Student: What surface of the target does the binder cover?

Tutor: A mostly helical one on a DUF4806 domain-containing protein from ants. A long helix offers nonpolar side chains mixed with charged ones, and a loop and shorter helices add a further greasy patch. The binder is a 68-residue minibinder with three helices. Every structure and outcome we discuss comes from prediction, and none is measured.

Student: Then here are the starting sequences.

Target: MLRMQAASNVMLKNITERLKKIEAAIKNRGQNVEEVNDNLIAPFLPLNAIDIVKEFDALLKMSHDTTRQFKHLISKTGGNNARDGIHRIFKKTFTNECAMKCSWKGHRNNFQVSNLHLTQIIKRQVIMRFTTCTEGEFDFITAEWFRFAQQRYKREKSKEIIMEENTEDD

Binder: MSEEEIEKFEKIVEEIASLLEELAKYPEVRGEVEAFINVFREAIASGDIEGLEELREILRRELRRVRR

In silico complex, binder last:
Amino acid sequence: MLRMQAASNVMLKNITERLKKIEAAIKNRGQNVEEVNDNLIAPFLPLNAIDIVKEFDALLKMSHDTTRQFKHLISKTGGNNARDGIHRIFKKTFTNECAMKCSWKGHRNNFQVSNLHLTQIIKRQVIMRFTTCTEGEFDFITAEWFRFAQQRYKREKSKEIIMEENTEDD
Amino acid sequence: MSEEEIEKFEKIVEEIASLLEELAKYPEVRGEVEAFINVFREAIASGDIEGLEELREILRRELRRVRR
Repeated sequence: MLRMQAASNVMLKNITERLKKIEAAIKNRGQNVEEVNDNLIAPFLPLNAIDIVKEFDALLKMSHDTTRQFKHLISKTGGNNARDGIHRIFKKTFTNECAMKCSWKGHRNNFQVSNLHLTQIIKRQVIMRFTTCTEGEFDFITAEWFRFAQQRYKREKSKEIIMEENTEDD
Repeated sequence: MSEEEIEKFEKIVEEIASLLEELAKYPEVRGEVEAFINVFREAIASGDIEGLEELREILRRELRRVRR
């Protein structure tokens, strides 16, 4: 017990020194990392692949800082009511292409989103903000948003085609 | 913790530290590296071996991305 603790303490001391060297090198460039409020979430969002969804959800589960940044993004997202707020949050969180590969319960070989940590964070934040929104209402609206993702994707692609035609005419 | 769990913990922690040192060489991710250092410290403090395994995979993906 004491021998194993002593060995781990030596290793942790070495690790601490190496991390301080990295932080010092970053600070010497004059960047204030504390002013970047999304540096853990920005590499992931919007989530564009199922593997990225899984990695982001794992990071949220293990990291208070990542969860805080995600809650901050949610708090900045507007909405006139619960439905509008939910739609805006998920639009910022998932691409339509990724969302069409997901569903609330994971039916039809889709990736299940109802049990993700990110979904529970969004749900809590929405209900706190829109106090008349029930858990069942959140679940229904969110399931609907994912169910219609393919239609949104098709509209997104149609808009791109129209813009390309206008550009080519010029 | 068993001797096996301590050895696994020490190996994962060393690997993560090395990944952070490599990532820190790339200016475009230095802000992310500093933030990942805080995630790493939190996982060490809690003894979260599963979280450390996930962080290791995230850092491996980030390193592959920046090396392209």

Each design changes the binder and is compared with the parent sequence, the best one so far. What comes of Val13→Ser + Arg30→Ala?

Tutor: The pair is predicted to stabilize the complex and enters the parent sequence. In the binder's first helix, Val13 touches the target's Met11 and Ile15, while serine keeps only Met11. In the second helix, Arg30 lies against the target's Ile26 but also near its Arg29, a like charge. Alanine keeps the Ile26 contact, and the binder's Ala24 gains a backbone hydrogen bond to Arg29. Relief of repulsion is a plausible reason, though neither replacement is tested alone.

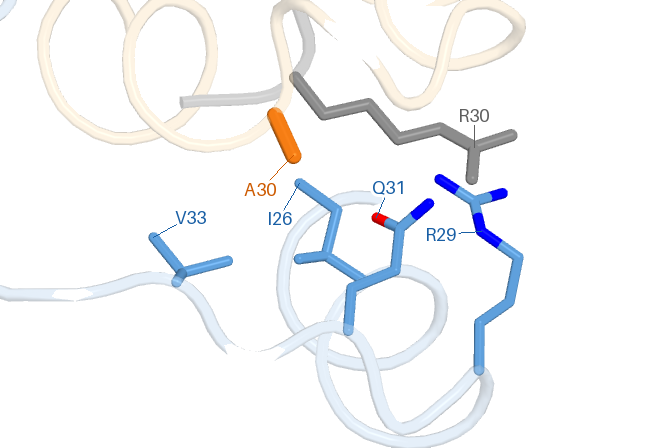
Arg30→Ala near the target's Ile26 and Arg29, with the old side chain gray, the new one orange and target residues blue. Each close-up shows one of several predicted models, with close polar atoms joined by dashes; only those that persist from model to model count as bonds in the text.

Student: What about Asp48→Tyr, in a binder loop?

Tutor: That is a predicted loss, so aspartate stays. It only grazes the target's Met62, whereas tyrosine rests against it, and the binder's Glu42 gains a hydrogen bond to the backbone of the target's His64. These added contacts don't explain the loss.

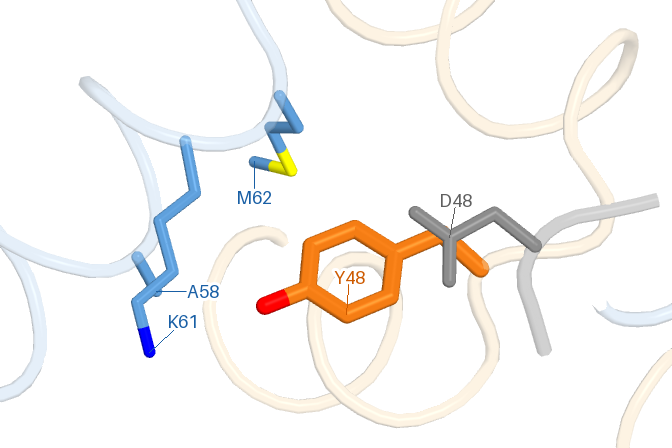
Asp48→Tyr beside the target's Ala58, Lys61 and Met62.

Student: And Gly31→His + Glu57→Lys?

Tutor: The prediction is essentially unchanged, and neither is kept. Gly31, in the second helix, makes a backbone hydrogen bond to the target's Asn39; histidine merely brushes the target's Asn32 and Val33. In the third helix, Glu57 hardly reaches the target's Glu55, and lysine finds no lasting partner, so the charge reversal creates no salt bridge.

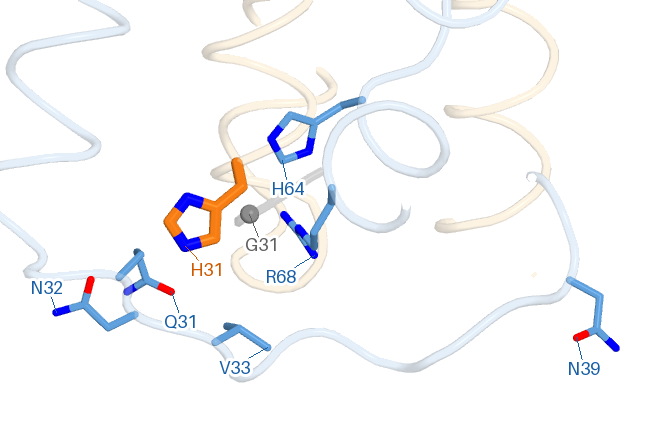
Gly31→His with the target's Asn32, Val33 and Asn39.

Student: How does Glu10→Leu fare in the first helix?

Tutor: It brings neither a predicted gain nor a loss, so the parent sequence stands. Glutamate leans on the target's Met11, and leucine spreads across Ser8, Met11 and Leu12. But the binder's Phe9 and Ser13 lose their hold on Met11, so the new packing may simply substitute for the old.

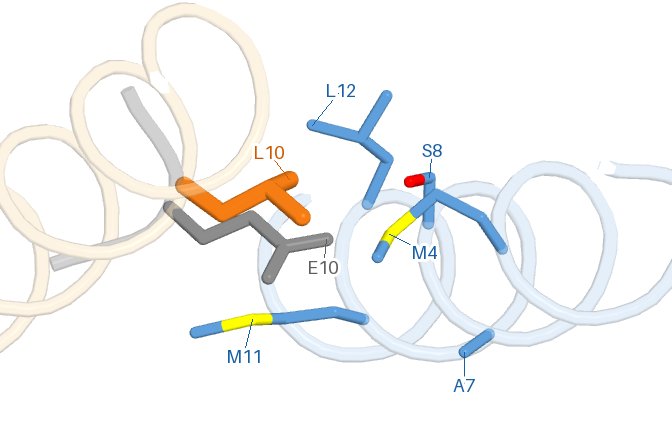
Glu10→Leu against the target's Ser8, Met11 and Leu12.

Student: What happens with Ser13→Gln + Asp48→Glu?

Tutor: Together they are predicted to destabilize the complex severely, and both are dropped. In the parent sequence, Ser13 touches the target's Met11 and Asp48 skims its Met62. Both replacements lengthen the side chain, which might cause crowding, but the model finds no reliable arrangement of the two proteins, so I can't assign the cause.

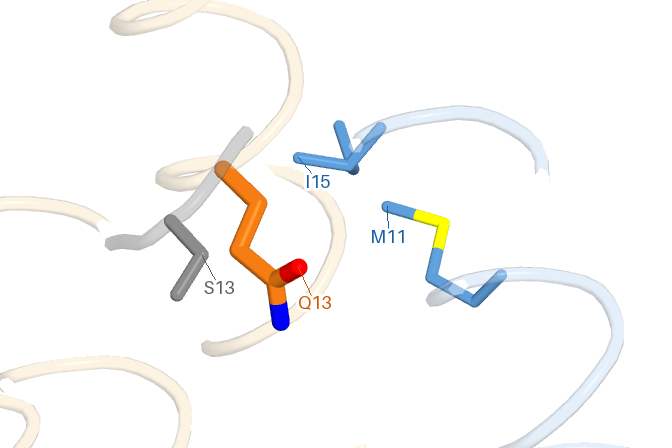
Ser13→Gln with the target's Met11 and Ile15.

Student: And Leu20→Tyr on its own?

Tutor: A large predicted loss, so leucine remains. This first-helix residue makes only glancing contact with the target's Leu19 and Ile22, and with tyrosine the binder can't be placed with confidence. Leucine may mainly support the binder's own core, where a bulky ring with a hydroxyl could fit poorly.

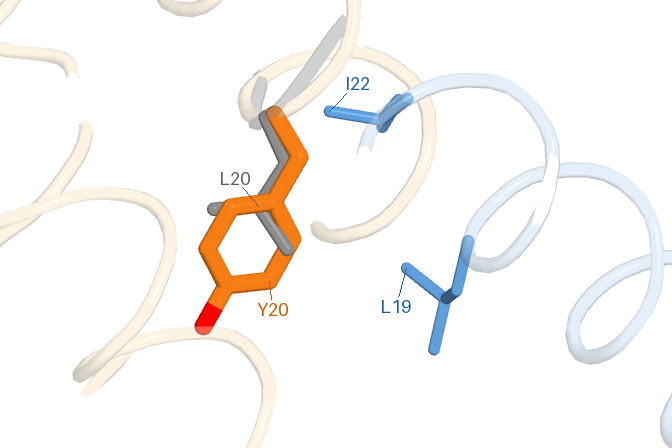
Leu20→Tyr laid onto the earlier design's pose, near the target's Leu19 and Ile22.

Student: What does Ile58→Leu do in the third helix?

Tutor: It is predicted to destabilize the complex and is set aside. Isoleucine nestles against the target's Phe44, Glu55 and Leu59, while leucine retains only Glu55. The binder's Phe36 and Val39 also leave the target's Leu40, although Val39 and Glu42 gain contacts elsewhere. These isomers branch at different carbons, so shape seems to matter here as well as hydrophobicity.

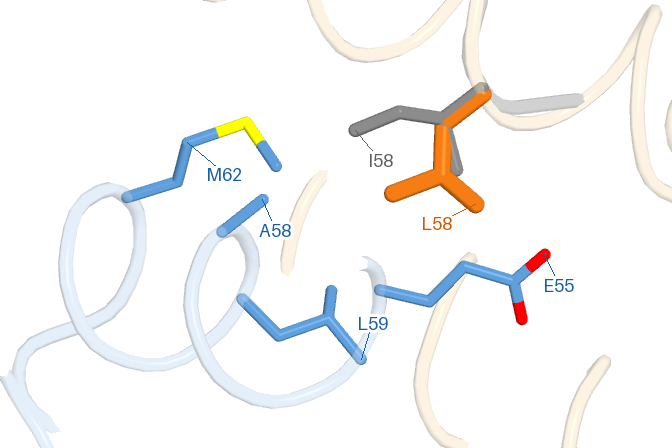
Ile58→Leu, with the old binder laid onto the new pose, near the target's Glu55, Ala58 and Leu59.

Student: And Arg41→Asn + Ile58→Ser?

Tutor: This design shows a predicted loss and isn't carried forward. Arg41, in the second helix, forms a salt bridge with the target's Glu23; neutral asparagine just grazes the target's Leu19. Ser58 gives up all of isoleucine's packing. The binder shifts, its second helix loses contacts with the target's Leu40, and its Glu32 pairs with the target's Lys71 and Arg124. Either replacement could be responsible, and the new salt bridges apparently don't compensate.

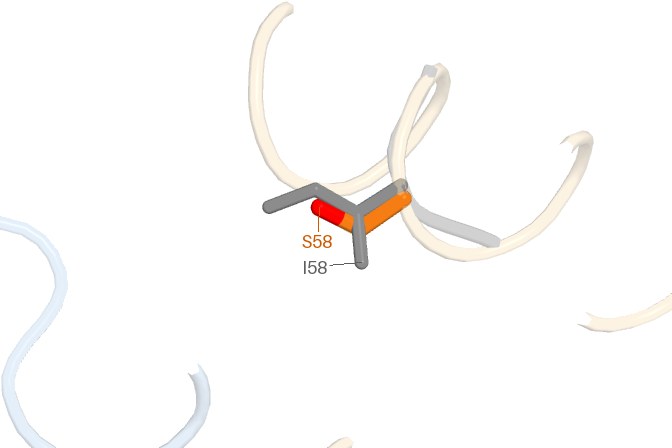
Ile58→Ser, with the old binder laid onto the new pose and no target residue close enough to be drawn.

Student: What about Glu21→Phe + Glu32→Val?

Tutor: The predicted loss is large, and the parent sequence keeps both glutamates. Glu21, in the first helix, forms a salt bridge with the target's Arg18 and touches its Ile22. Glu32, in the second, rests on the target's Pro43. Phenylalanine can't supply that salt bridge, which may matter, but there is no trustworthy model of this complex to separate the two effects.

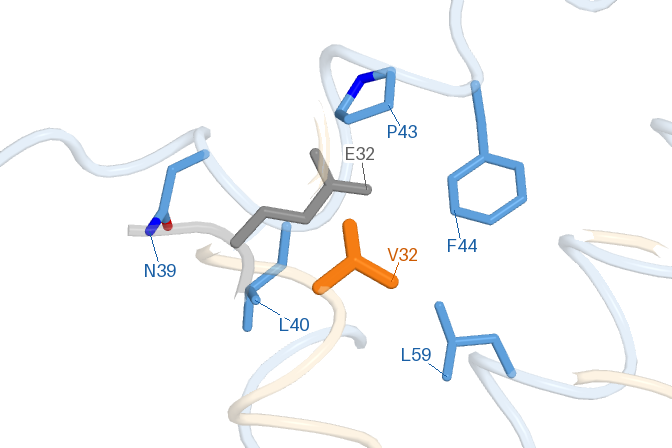
Glu32→Val near the target's Asn39, Pro43 and Phe44.

Student: How about Ser18→Glu in the first helix?

Tutor: Predicted stability stays about level, so serine is retained. It makes a hydrogen bond to the target's Arg18, which glutamate scarcely reaches. The binder's Glu14 and Glu21 already pair with that arginine, so another acid may have little to add.

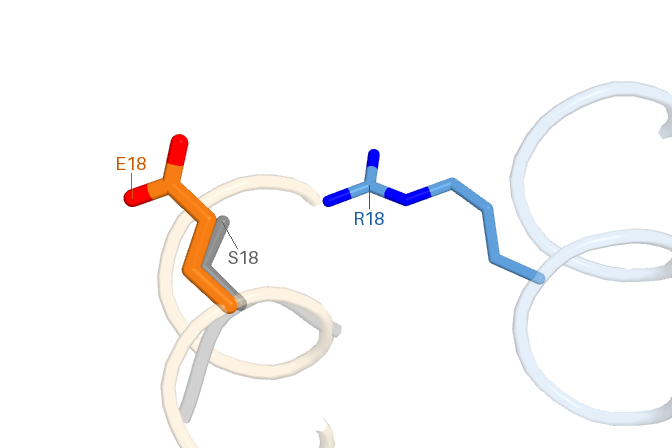
Ser18→Glu beside the target's Arg18.

Student: And Glu3→Pro?

Tutor: No appreciable change is predicted, and it isn't adopted. Both residues touch the target's Met4. Proline disrupts the middle of a helix but is often tolerated in the opening turn, which probably applies here.

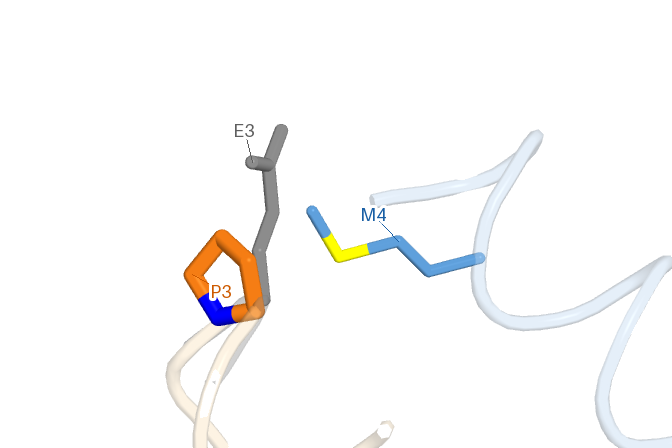
Glu3→Pro next to the target's Met4.

Student: What comes of Glu10→Phe?

Tutor: This design is neutral in the predictions, and Glu10 stays. The ring covers the target's Ser8 and Leu12 in addition to Met11. Meanwhile the binder's Phe9 loses Met11 and Leu12, and its Ser13 loses Met11. As with leucine, a nonpolar group here seems to take over its neighbors' contacts.

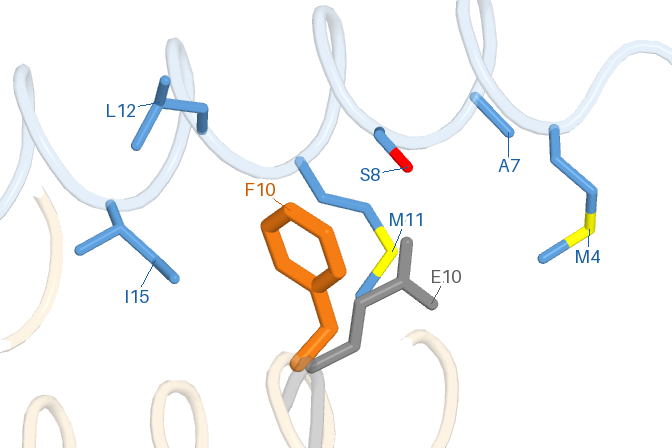
Glu10→Phe against the target's Ser8, Met11 and Leu12.

Student: And Glu34→Leu, in the second helix?

Tutor: That is predicted to stabilize the complex substantially, and it joins the parent sequence. Glutamate touches the target's Ile26; leucine keeps that contact and adds the target's Glu23 and Val33. A nonpolar side chain probably suits the isoleucine and valine better, and it avoids holding an acid near Glu23. As the only replacement in this design, it earns the credit.

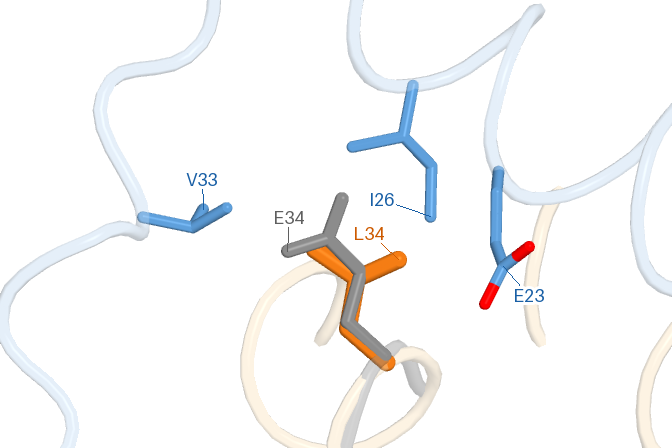
Glu34→Leu among the target's Glu23, Ile26 and Val33.

Student: What does Glu32→Arg do?

Tutor: It gives a predicted gain and is carried forward. Where glutamate meets the target's Pro43, arginine reaches Phe44 too. The binder's Phe36 moves from the target's Leu40 to Phe44, and its Val39 from Leu40 to Leu59, while its Asn38 picks up Leu40 and its Leu34 loses the target's Val33. Arginine's long chain and flat, charged tip can lie well against an aromatic ring, which may be the advantage, since no salt bridge appears.

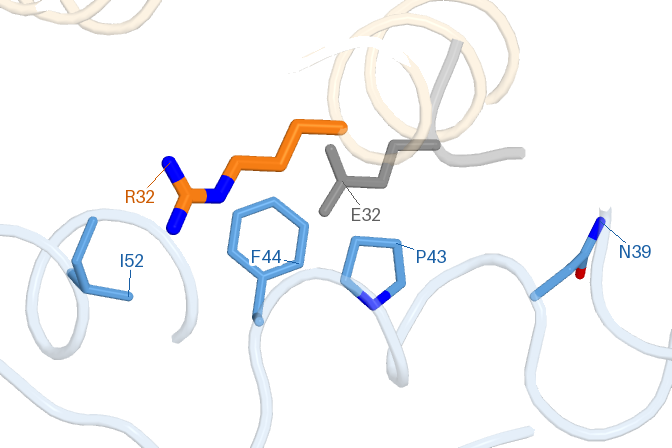
Glu32→Arg near the target's Pro43 and Phe44.

Student: Then Glu14→Asp + Arg32→Val?

Tutor: They are predicted to destabilize the complex, so neither stays. Aspartate preserves Glu14's salt bridge from the first helix to the target's Arg18. Valine touches the target's Pro43 but misses Phe44, and the binder's Phe36 slips from Phe44 back to Leu40. That undoes much of the arginine's arrangement, although the shorter acid could also contribute.

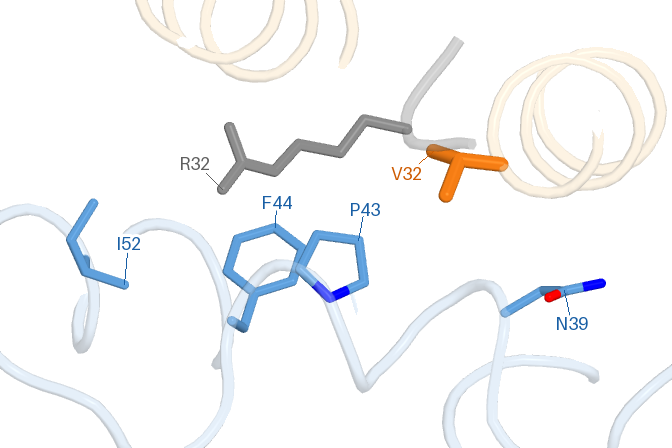
Arg32→Val with the target's Pro43 and Phe44.

Student: And Glu21→Pro + Arg32→Ser?

Tutor: The result is a predicted loss, leaving the parent sequence as it is. Proline still touches the target's Ile22 but forfeits the salt bridge with its Arg18, and may strain the first helix. Serine trades the target's Pro43 and Phe44 for a hydrogen bond to the backbone of its Asn39, and the binder's Phe36 leaves Phe44 and Leu59. Both are plausible causes.

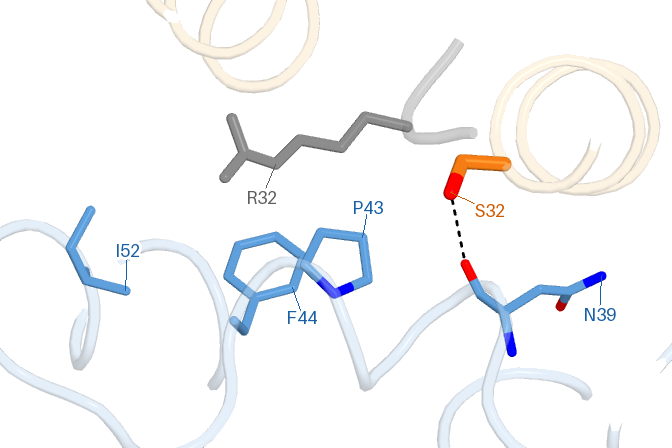
Arg32→Ser with the target's Asn39, Pro43 and Phe44.

Student: What about Ala35→Val + Ile37→Trp, both in the second helix?

Tutor: The pair is predicted to destabilize the complex greatly and is discarded. Valine extends alanine's contact with the target's Leu40 to Pro43 and Phe44. Ile37 fits against the target's Leu19, Ile22 and Glu23, but tryptophan keeps only Leu19. The salt bridge from the binder's Arg41 to Glu23 disappears, as does the hydrogen bond from its Glu10 to the target's Ser8. The large ring may not fit, though valine could share the blame.

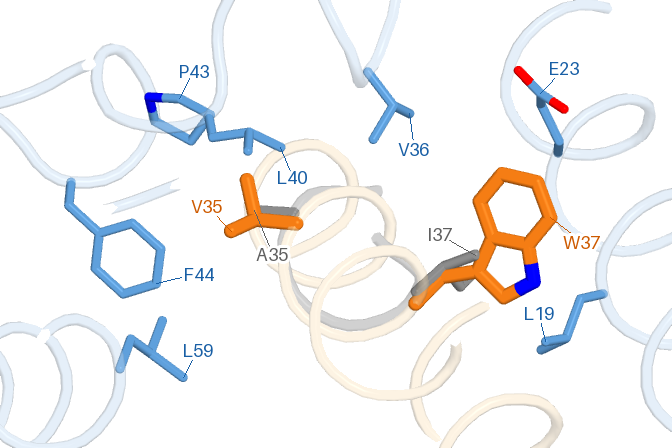
Ile37→Trp and Ala35→Val, with the target's Leu19, Glu23, Leu40, Pro43 and Phe44.

Student: And Ile16→Thr + Phe36→Tyr?

Tutor: That is a predicted gain, and both enter the parent sequence. Position 16, in the first helix, has no persistent contact with the target before or after. Tyr36, in the second, lies against the target's Phe44 and Leu59, as phenylalanine does. Elsewhere, the binder's Ala24, Ala35 and Ile58 gain contacts with the target's Ile22, Phe44 and Leu59, respectively. The binder may settle more snugly, but the contacts don't show which replacement is behind it.

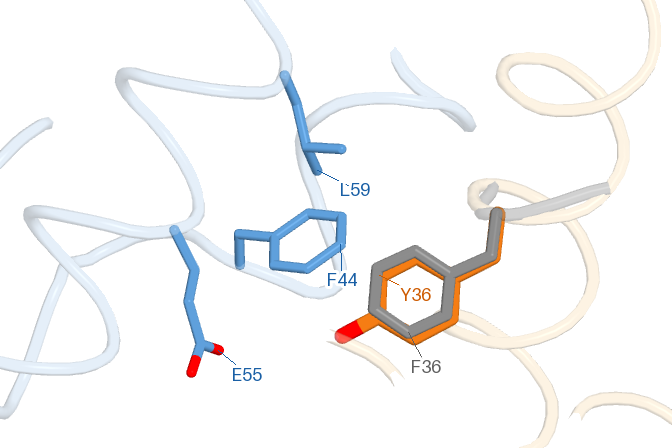
Phe36→Tyr beside the target's Phe44, Glu55 and Leu59.

Student: Which design is best overall?

Tutor: That last one, carrying Val13→Ser + Ile16→Thr + Arg30→Ala + Glu32→Arg + Glu34→Leu + Phe36→Tyr. It shows a large predicted gain over the start, with a confidently modelled interface.

Final binder: MSEEEIEKFEKISEETASLLEELAKYPEVAGRVLAYINVFREAIASGDIEGLEELREILRRELRRVRR

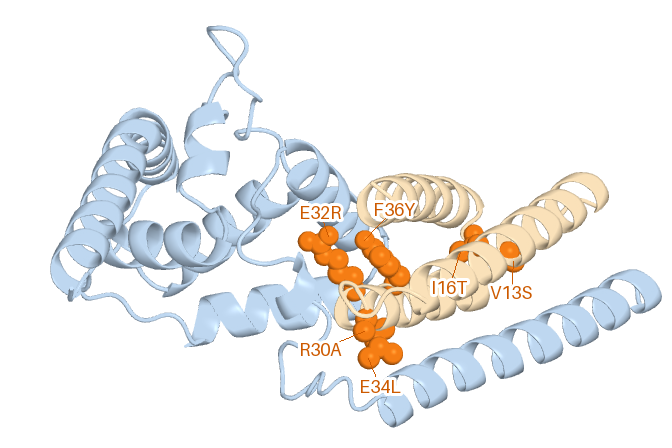
The whole final complex, with the target pale blue, the binder pale orange and side chains that differ from the start as orange spheres.

Student: So what does this target want from a binder?

Tutor: The predictions favor nonpolar side chains of the right shape, led by the binder's second helix. Along the target's long helix, the binder's Leu34 meets Ile26, Ile37 meets Leu19 and Ile22, and Phe40 meets Ile15 and Leu19. The target's patch around Phe44 and Leu59 suits a long arginine at binder position 32, an aromatic ring at 36 and isoleucine at 58. Leu34 and Arg32 have the clearest support, since each gives a predicted gain alone.

Around that core, the favored designs pair the binder's Glu14 and Glu21 with the target's Arg18, and its Arg41 with the target's Glu23, and keep binder position 30 small and uncharged near the target's Arg29. Binder positions 3, 10 and 18 tolerate the replacements tried without benefit. The predictions disfavor tyrosine at binder position 20 or 48 and leucine at 58. They also argue against tryptophan at 37, short side chains at 32 and losing the acid at 21, though that evidence comes only from paired replacements.